Side chains at the interface of an antibody and a bacterial DUF4258 protein

The target is a bacterial DUF4258 domain-containing protein: MGPMSPQKEQNVIDIIRSCVSRKSIFWTYHVSMRMAERFVPRQIIFASLDTYEIIESYPDDKYLPSYLIRAEHEEVVFHILFALDRDNDAVRIITTYTPSSEKWEADGRTRRKS

The starting binder is an antibody Fv with a heavy chain (HC) and a light chain (LC): VH: QVQLQESGPGLVKPSETLSLTCTVSGFSVSDYYNHWVRQAPGKGLEWLGVINDEEDTYYNTPFTSRLTISVDTSKNQFSLKLSSVTAADTAVYYCARSVVISIPHWGQGTLVTVSS VL: EIVLTQSPDFQSVTPKEKVTITCRASQSVGRLLHWYQQKPDQSPKLLIKHISTLRSGIPSRFSGSGSGTDFTLTINSLEAEDAATYYCQQARKLPWTFGQGTKLEIK

Predicted starting complex, target first:
């Protein structure tokens, strides 16, 4: 996939932040189970809003365009994969996790080669 | 500023129920995962259980029949009840709040003695 | 249940020496291994999360290393205030478990 322009990237971040701040979020059963299993409280999604940064983009995803967001709260870096559901003016949380040092560089922005 | 403080009776009779409350400030009790951990005199830390942001609970195996953790959002508190206590339940009890998978926020601890 | 075994249980140490404490897990915990310091009559204090990330405000003489099942906490140039009991903790699986503790005392 190719990089987005800075203006398109900022527009997408603004849309995601707007949905999250309005609590226009679909929490799938799969994500809810994973968050509970990994001790990820829903509040972290809201509390980290101002730290959101797109680190990967999948605009051609077969179902909905999706974006991997890096977020940070209380010195914890984590990733959120959002899908944009523009028909419902909402986001869907596909997955969230703490990036592993095996797969990500220390700041959680760049995938490691391996 | 995140703070947690335990309160409750320091002395409990055998066979009765140990009941403790943790009052939190700097966050809503319903927004994070909150834990109880204890430490018998001269011993190590023992994780008792957690209540999550949906009020689901997970208890350590030895305590599944005796332990109840609950939340009262109107008072910004969460609580521990441990039924049928014995002298083996004498410990310092800590309430704590995790951030994802580590526990950076602890109360000061309160000693509960189980004695006749 | 994942059992964490620390070594040694107790160590009498001299200031300015290098001290190592080991933690061995009964099965892999990945990187979900944390270290706590507890001084007498105090609550535990998170020192290191995810094996090696120092919490803000922790002195740089503390470091952590390891992977999978074998982990080490190192104190370079021990100071008198480091006399405490140290615990490793895994957060890979419920129930969360702590090691039995390693008590450091000053000679």
């Amino acid at each position: 996939m190719g990089p987005m322009s800075p203006q398109k990237e900022q527009n997408v971040i603004d849309i995601i932040r707007s949905c999250v701040s309005r609590k226009s979020i679909f929490w799938t059963y799969h994500v809810s189970m994973r968050m509970a299993e990994r001790f990820v409280p829903r509040q972290i999604i809201f509390a980290s809003l101002d730290t959101y940064e797109i680190i990967e983009s999948y605009p051609d995803d077969k179902y909905l365009p999706s974006y991997l967001i890096r977020a940070e709260h209380e010195e914890v870096v984590f990733h959120i994969l959002f899908a944009l559901d523009r028909d419902n003016d909402a986001v869907r949380i596909i997955t969230t996790y703490t990036p592993s040092s095996e797969k990500w560089e220390a700041d959680g922005r760049t995938r490691r080669k391996s | 500023q995140v703070q947690l403080q335990e309160s409750g009776p320091g002395l409990v009779k055998p066979s009765e129920t140990l009941s403790l409350t943790c009052t939190v400030s700097g966050f809503s009790v319903s927004d994070y995962y909150n834990h109880w951990v204890r430490q018998a005199p001269g011993k190590g830390l023992e994780w008792l259980g957690v209540i999550n942001d949906e009020e689901d609970t997970y208890y350590n195996t030895p305590f599944t029949s005796r332990l109840t953790i609950s939340v009262d959002t109107s008072k910004n508190q969460f609580s521990l009840k441990l039924s049928s206590v014995t002298a083996a339940d004498t410990a310092v009890y800590y309430c704590a709040r995790s951030v994802v998978i580590s526990i950076p926020h602890w109360g000061q601890g309160t000693l509960v003695t189980v004695s006749s | 249940e994942i059992v964490l075994t620390q070594s040694p249980d107790f160590q009498s140490v001299t200031p300015k020496e290098k001290v190592t404490i080991t933690c061995r897990a009964s099965q892999s915990v990945g990187r979900l291994l944390h270290w706590y310091q507890q001084k007498p009559d105090q609550s535990p204090k998170l020192l290191i999360k995810h094996i090696s990330t120092l919490r803000s405000g922790i002195p740089s003489r503390f470091s952590g290393s390891g992977s999978g099942t074998d982990f080490t906490l190192t104190i370079n140039s021990l100071e008198a205030e480091d006399a405490a009991t140290y615990y490793c903790q895994q957060a890979r699986k419920l129930p969360w478990t702590f090691g039995q503790g390693t008590k450091l005392e000053i000679k």

Numbering runs sequentially along each chain, and residues without an HC or LC label belong to the target. All structures and binding outcomes here are computed predictions, not laboratory measurements.

The site includes a loop carrying Arg38, Phe39, Val40 and Pro41, the helix that follows it, a stretch from His73 to Phe78, and a loop from Thr98 to Ser101. Each round makes a substitution in the running best, which begins as the starting Fv.

What happens with HC R97H, in CDR-H3? It is predicted to destabilize the complex. The arginine forms a salt bridge with Glu74, whereas the histidine variant cannot be placed reliably on the target. Histidine is shorter and mostly neutral, so it probably cannot maintain that pairing.

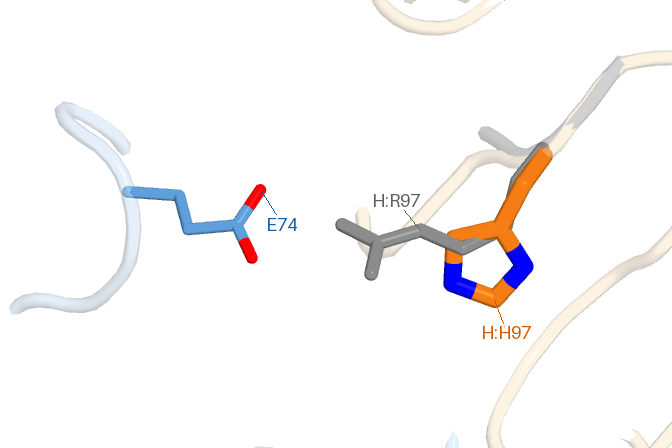
HC R97H beside target Glu74, overlaid on the earlier pose, with the old side chain gray, the new one orange and the target blue. These views use one predicted model apiece and draw its polar contacts as dashes; a bond that most other predictions lack is treated as absent in the text.

How does LC R55A, in CDR-L2, fare? Predicted stability is about unchanged, and the arginine stays. It only grazes Glu75, and alanine makes no lasting contact. Elsewhere, HC Tyr33 leaves Val40 and LC Arg31 loses its hydrogen bond to Ser101, apparently at little cost.

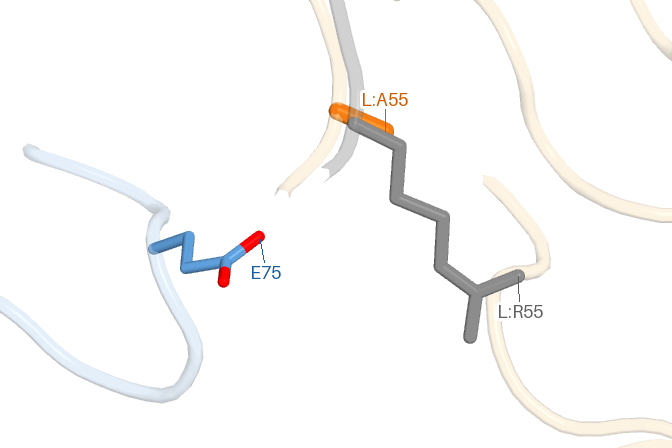
LC R55A beside target Glu75.

What does HC Y33N do in CDR-H1? It brings a predicted loss. Tyrosine lies against Phe39, Val40 and Pro41, while asparagine leaves the binding arrangement uncertain. A small polar amide probably cannot cover this nonpolar patch as a ring does.

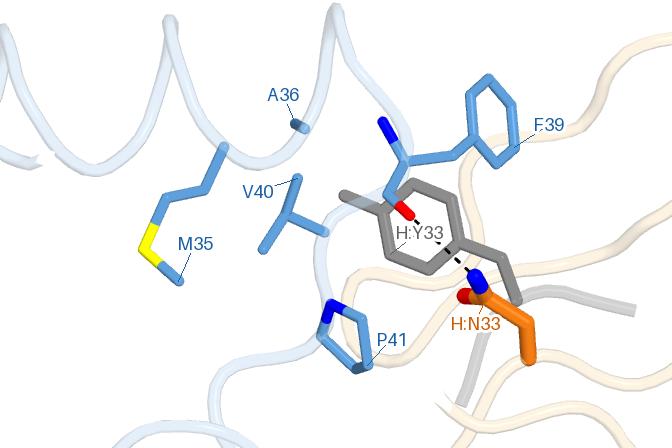
HC Y33N with target Phe39, Val40 and Pro41.

And HC V99Y, in CDR-H3? The complex is predicted to be less stable. Valine nestles against Glu74 and Val76, and no dependable structure emerges with tyrosine. The ring may be too large for the space.

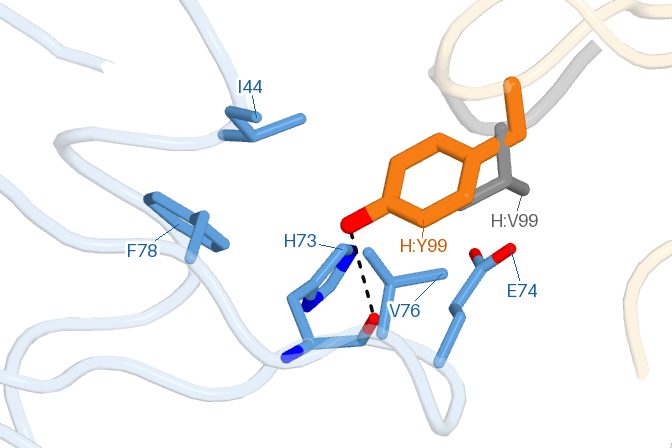
HC V99Y with target His73, Glu74, Val76 and Phe78.

What follows from HC Y32Q, in CDR-H1? A predicted loss follows. Tyrosine rests on Gln43 and hydrogen-bonds to His73, but the variant's contacts are unresolved. Glutamine can also form hydrogen bonds, which suggests that the ring's shape and reach matter.

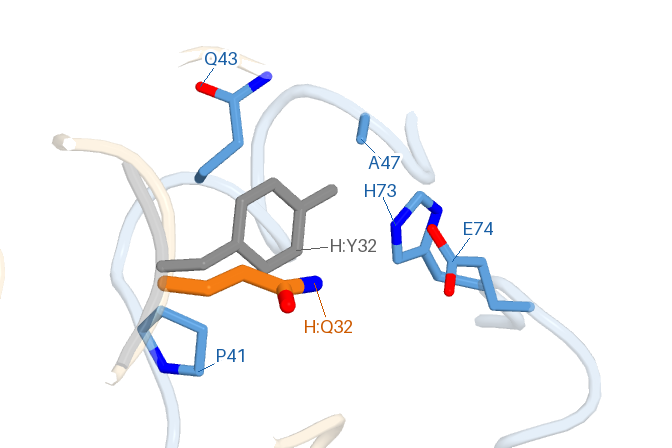
HC Y32Q, overlaid on the earlier pose, near target Gln43 and His73.

Does HC I101E, in CDR-H3, make a difference? It comes out roughly even in predicted stability and is not kept. Isoleucine only brushes Arg38, whereas glutamate lies against Thr98 and hydrogen-bonds to it. The antibody also shifts: HC Tyr32 trades Gln43 for Ile44, HC Val50 reaches Met35, and HC Tyr33 gains a hydrogen bond to the Phe39 backbone but gives up packing against Phe39 and Val40. These changes may cancel.

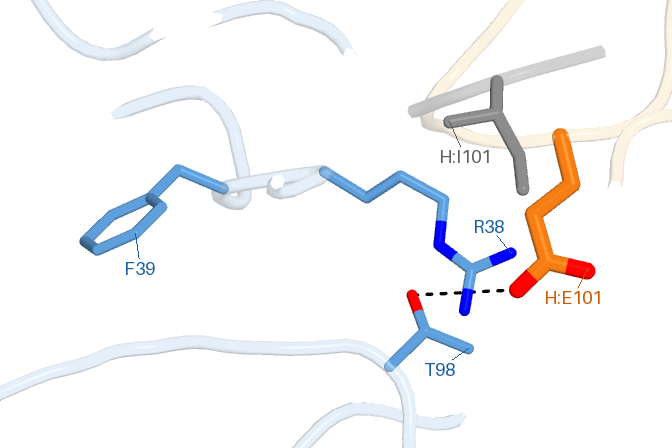
HC I101E with target Arg38, Phe39 and Thr98.

How does the complex respond to HC Y33R? The substitution is predicted to destabilize it, and no trustworthy arrangement is found. Arginine is large, but its flexible, charged side chain seems a poor replacement for a ring over Phe39, Val40 and Pro41.

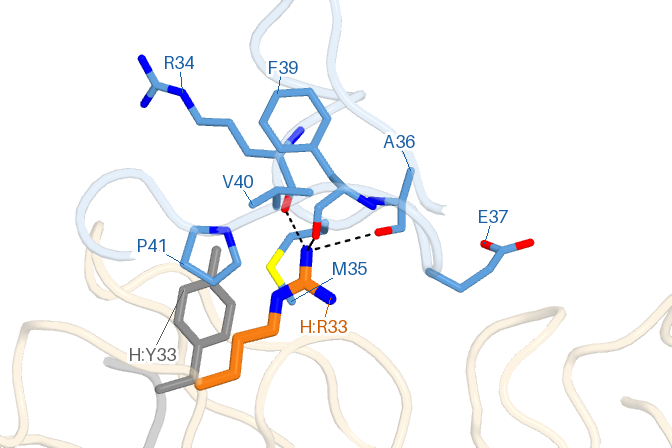
HC Y33R with target Met35, Phe39, Val40 and Pro41.

What about HC Y32D? This is a predicted loss, with the antibody's position left in doubt. Aspartate is probably too short to span Gln43 and His73 as tyrosine does, and like glutamine it lacks a broad packing face.

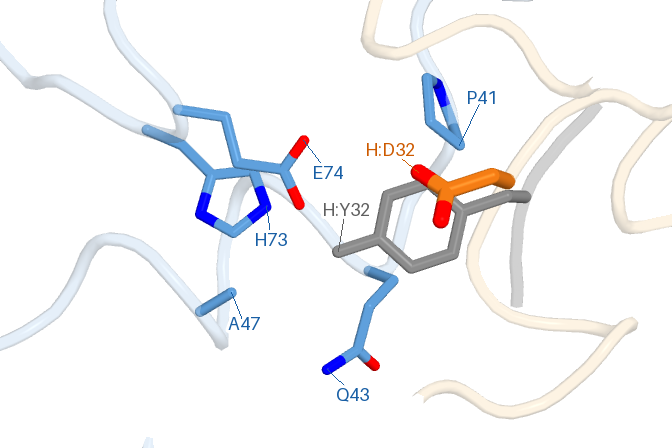
HC Y32D, overlaid on the earlier pose, near target Gln43 and His73.

Where does HC R97K lead? It leads to a predicted loss. Lysine keeps the positive charge, but the modelled complex is too uncertain to show whether the salt bridge to Glu74 survives. Together with histidine, it suggests a need for arginine's reach and its forked guanidinium group.

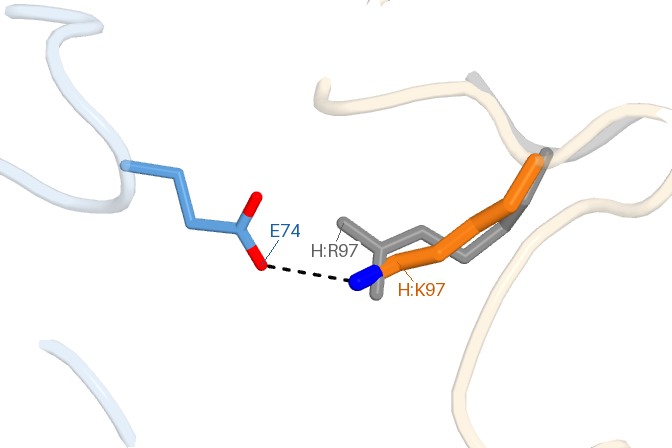
HC R97K beside target Glu74.

What is the effect of HC S98R, in CDR-H3? It is expected to destabilize the complex. Serine hardly meets Phe39, and the arginine variant has no reliable placement, so contacts do not explain the result. There may be too little room for a long side chain.

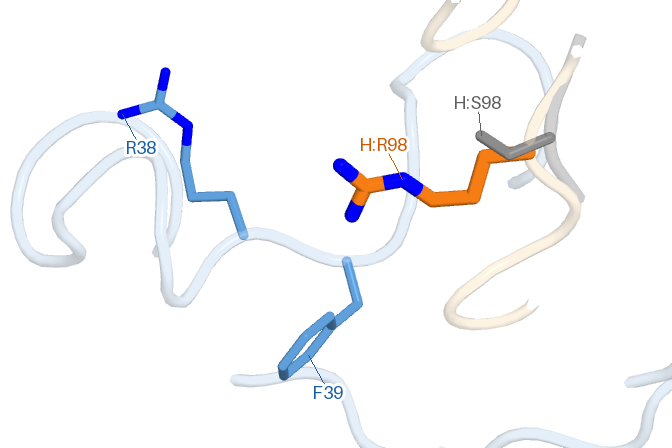
HC S98R with target Arg38 and Phe39.

How does HC Y33K compare with the running best? It is a predicted loss, so the starting Fv remains in place. No credible structure shows what replaces tyrosine's packing on Phe39, Val40 and Pro41. Asparagine, arginine and lysine all lack an aromatic ring, which is the simplest reading of their shared outcome.

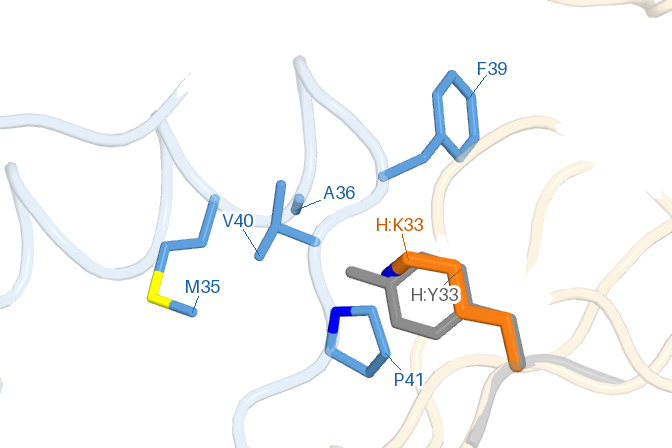
HC Y33K with target Phe39, Val40 and Pro41.

What comes of HC I101R? It is predicted to stabilize the complex and becomes the running best. Where isoleucine skimmed Arg38, arginine lies against Phe39, a plausible source of the gain because both its hydrocarbon stem and its cationic tip suit an aromatic ring. Its neighbours adjust too. HC Tyr32 reaches Ile44, and HC Tyr33 leaves Val40 while packing against Arg38 and hydrogen-bonding to its backbone. HC His35 and HC Val50 lose touch with Phe39.

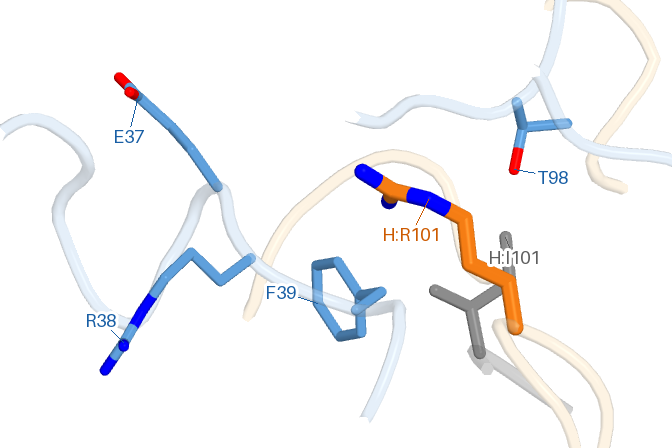
HC I101R with target Arg38, Phe39 and Thr98.

What does LC L94V do in CDR-L3? It gives a predicted loss, and leucine is retained. Leucine touches Ala36 and Phe39, while the valine variant cannot be positioned with confidence. Valine is also nonpolar, so its shorter reach is the likely problem.

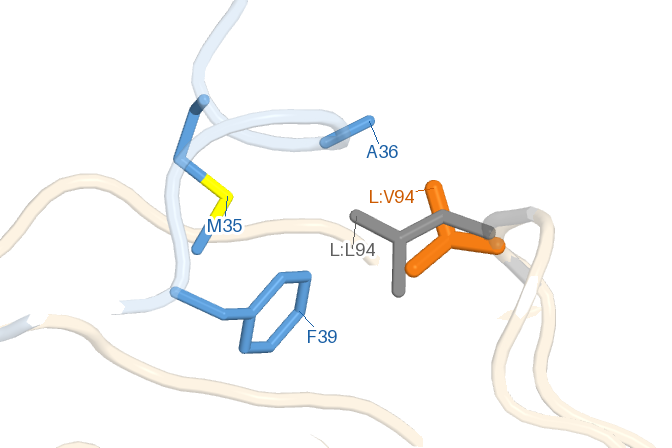
LC L94V with target Met35, Ala36 and Phe39.

And HC V99I? It is predicted to destabilize the complex, so valine stays. Both side chains sit against His73, Glu74 and Val76, leaving no explanation in the contacts alone. Since tyrosine also loses here, the space may fit nothing much larger than valine.

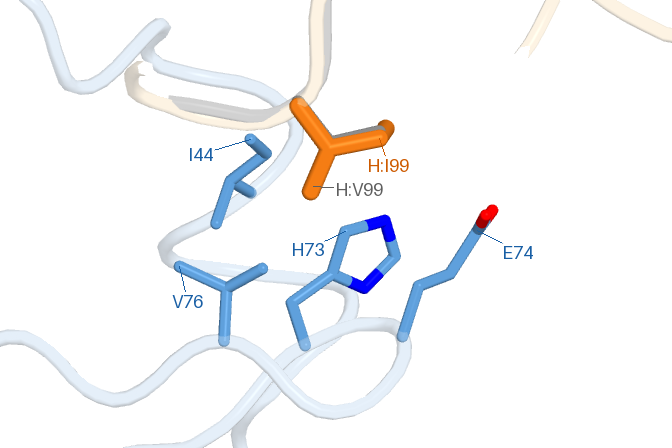
HC V99I with target His73, Glu74 and Val76.

How does HC R101Q turn out? It is a predicted gain and is carried forward. Glutamine preserves the packing that arginine made on Phe39 and adds a hydrogen bond to Thr98. A positive charge thus seems unnecessary, and a neutral amide appears able to serve both target loops at once.

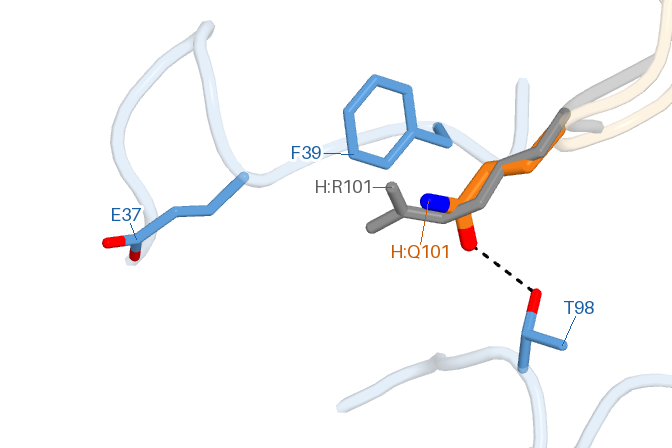
HC R101Q with target Glu37, Phe39 and Thr98.

What happens with LC R31N, in CDR-L1? It is predicted to stabilize the complex and joins the running best. The arginine leans on Ser101 but lies close to the target's Arg112, another positive charge. Asparagine keeps the Ser101 contact and hydrogen-bonds to the Pro99 backbone. That bond and relief from repulsion probably outweigh the loss of a backbone hydrogen bond from LC Ser56 to Glu75.

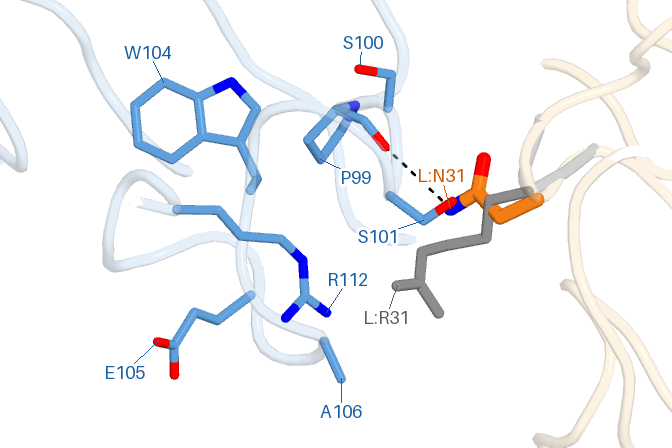
LC R31N with target Pro99, Ser101 and Arg112.

Does HC S102V, in CDR-H3, change the picture? It yields a predicted gain and is kept. Serine scarcely reaches Val76, whereas valine packs against it, pairing two nonpolar side chains. This seems to more than offset losses in CDR-H2, where HC Glu54 gives up its hydrogen bond and packing with His30, and HC Asp56 its salt bridge with Arg38.

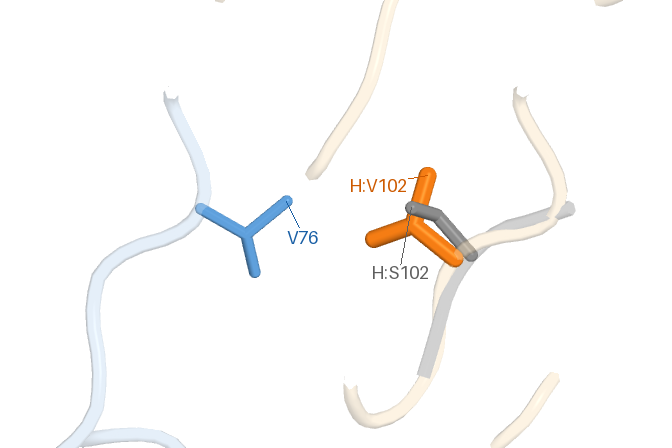
HC S102V beside target Val76.

What results from HC Q101D? It is predicted to destabilize the complex, and glutamine remains. Aspartate still hydrogen-bonds to Thr98 but no longer lies against Phe39, and HC Val102 comes away from Val76. As with glutamate, the Thr98 bond seems insufficient without packing on Phe39, although the negative charge may also play a part.

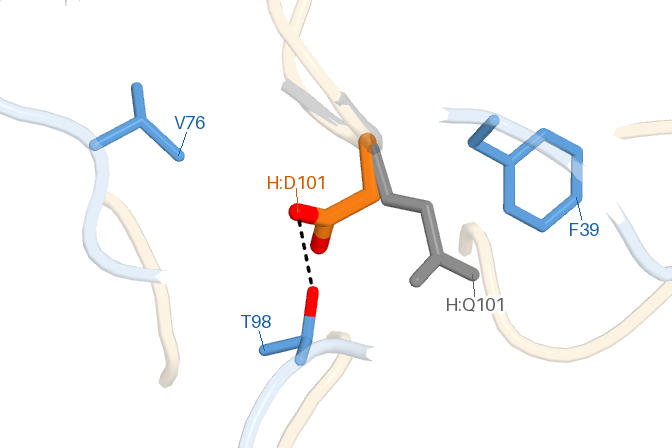
HC Q101D with target Phe39, Val76 and Thr98.

The best design in the series carries HC I101Q/S102V and LC R31N, together a large predicted gain over the start, and its interface is modelled with confidence: VH: QVQLQESGPGLVKPSETLSLTCTVSGFSVSDYYNHWVRQAPGKGLEWLGVINDEEDTYYNTPFTSRLTISVDTSKNQFSLKLSSVTAADTAVYYCARSVVQVIPHWGQGTLVTVSS VL: EIVLTQSPDFQSVTPKEKVTITCRASQSVGNLLHWYQQKPDQSPKLLIKHISTLRSGIPSRFSGSGSGTDFTLTINSLEAEDAATYYCQQARKLPWTFGQGTKLEIK

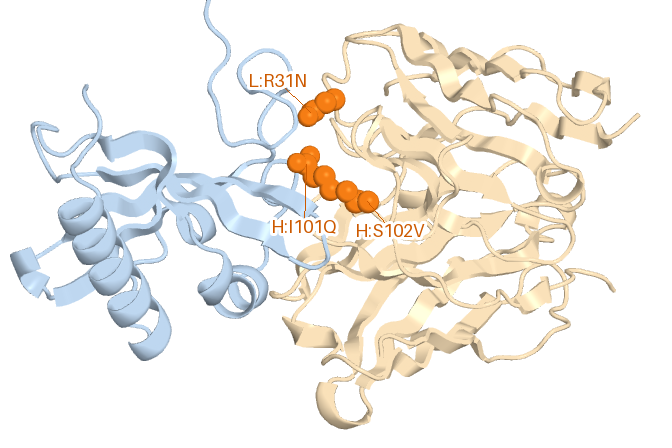
The whole final complex, with the target pale blue, the binder pale orange and the side chains from HC I101Q/S102V and LC R31N as orange spheres.

What, then, does this target want from a binder? Around Phe39, the predictions favor side chains with enough surface and reach to pack: an aromatic ring at HC Tyr33, the nonpolar LC Leu94, and a neutral amide at HC Gln101 that also hydrogen-bonds to Thr98. Along His73 to Val76, they favor HC Tyr32 for its ring and hydrogen bond, HC Arg97 for its salt bridge to Glu74, and compact nonpolar side chains at HC Val99 and HC Val102. Near Pro99, they favor a small, neutral hydrogen-bonding residue, LC Asn31.

The predictions argue against replacing either CDR-H1 tyrosine with a nonaromatic polar residue, adding bulk at HC Ser98 or HC Val99, trading HC Gln101 for an acid, or placing a positive charge beside the target's Arg112. Even the conservative substitutions HC R97K, HC V99I and LC L94V are predicted losses, so length and shape appear to matter here along with chemical class.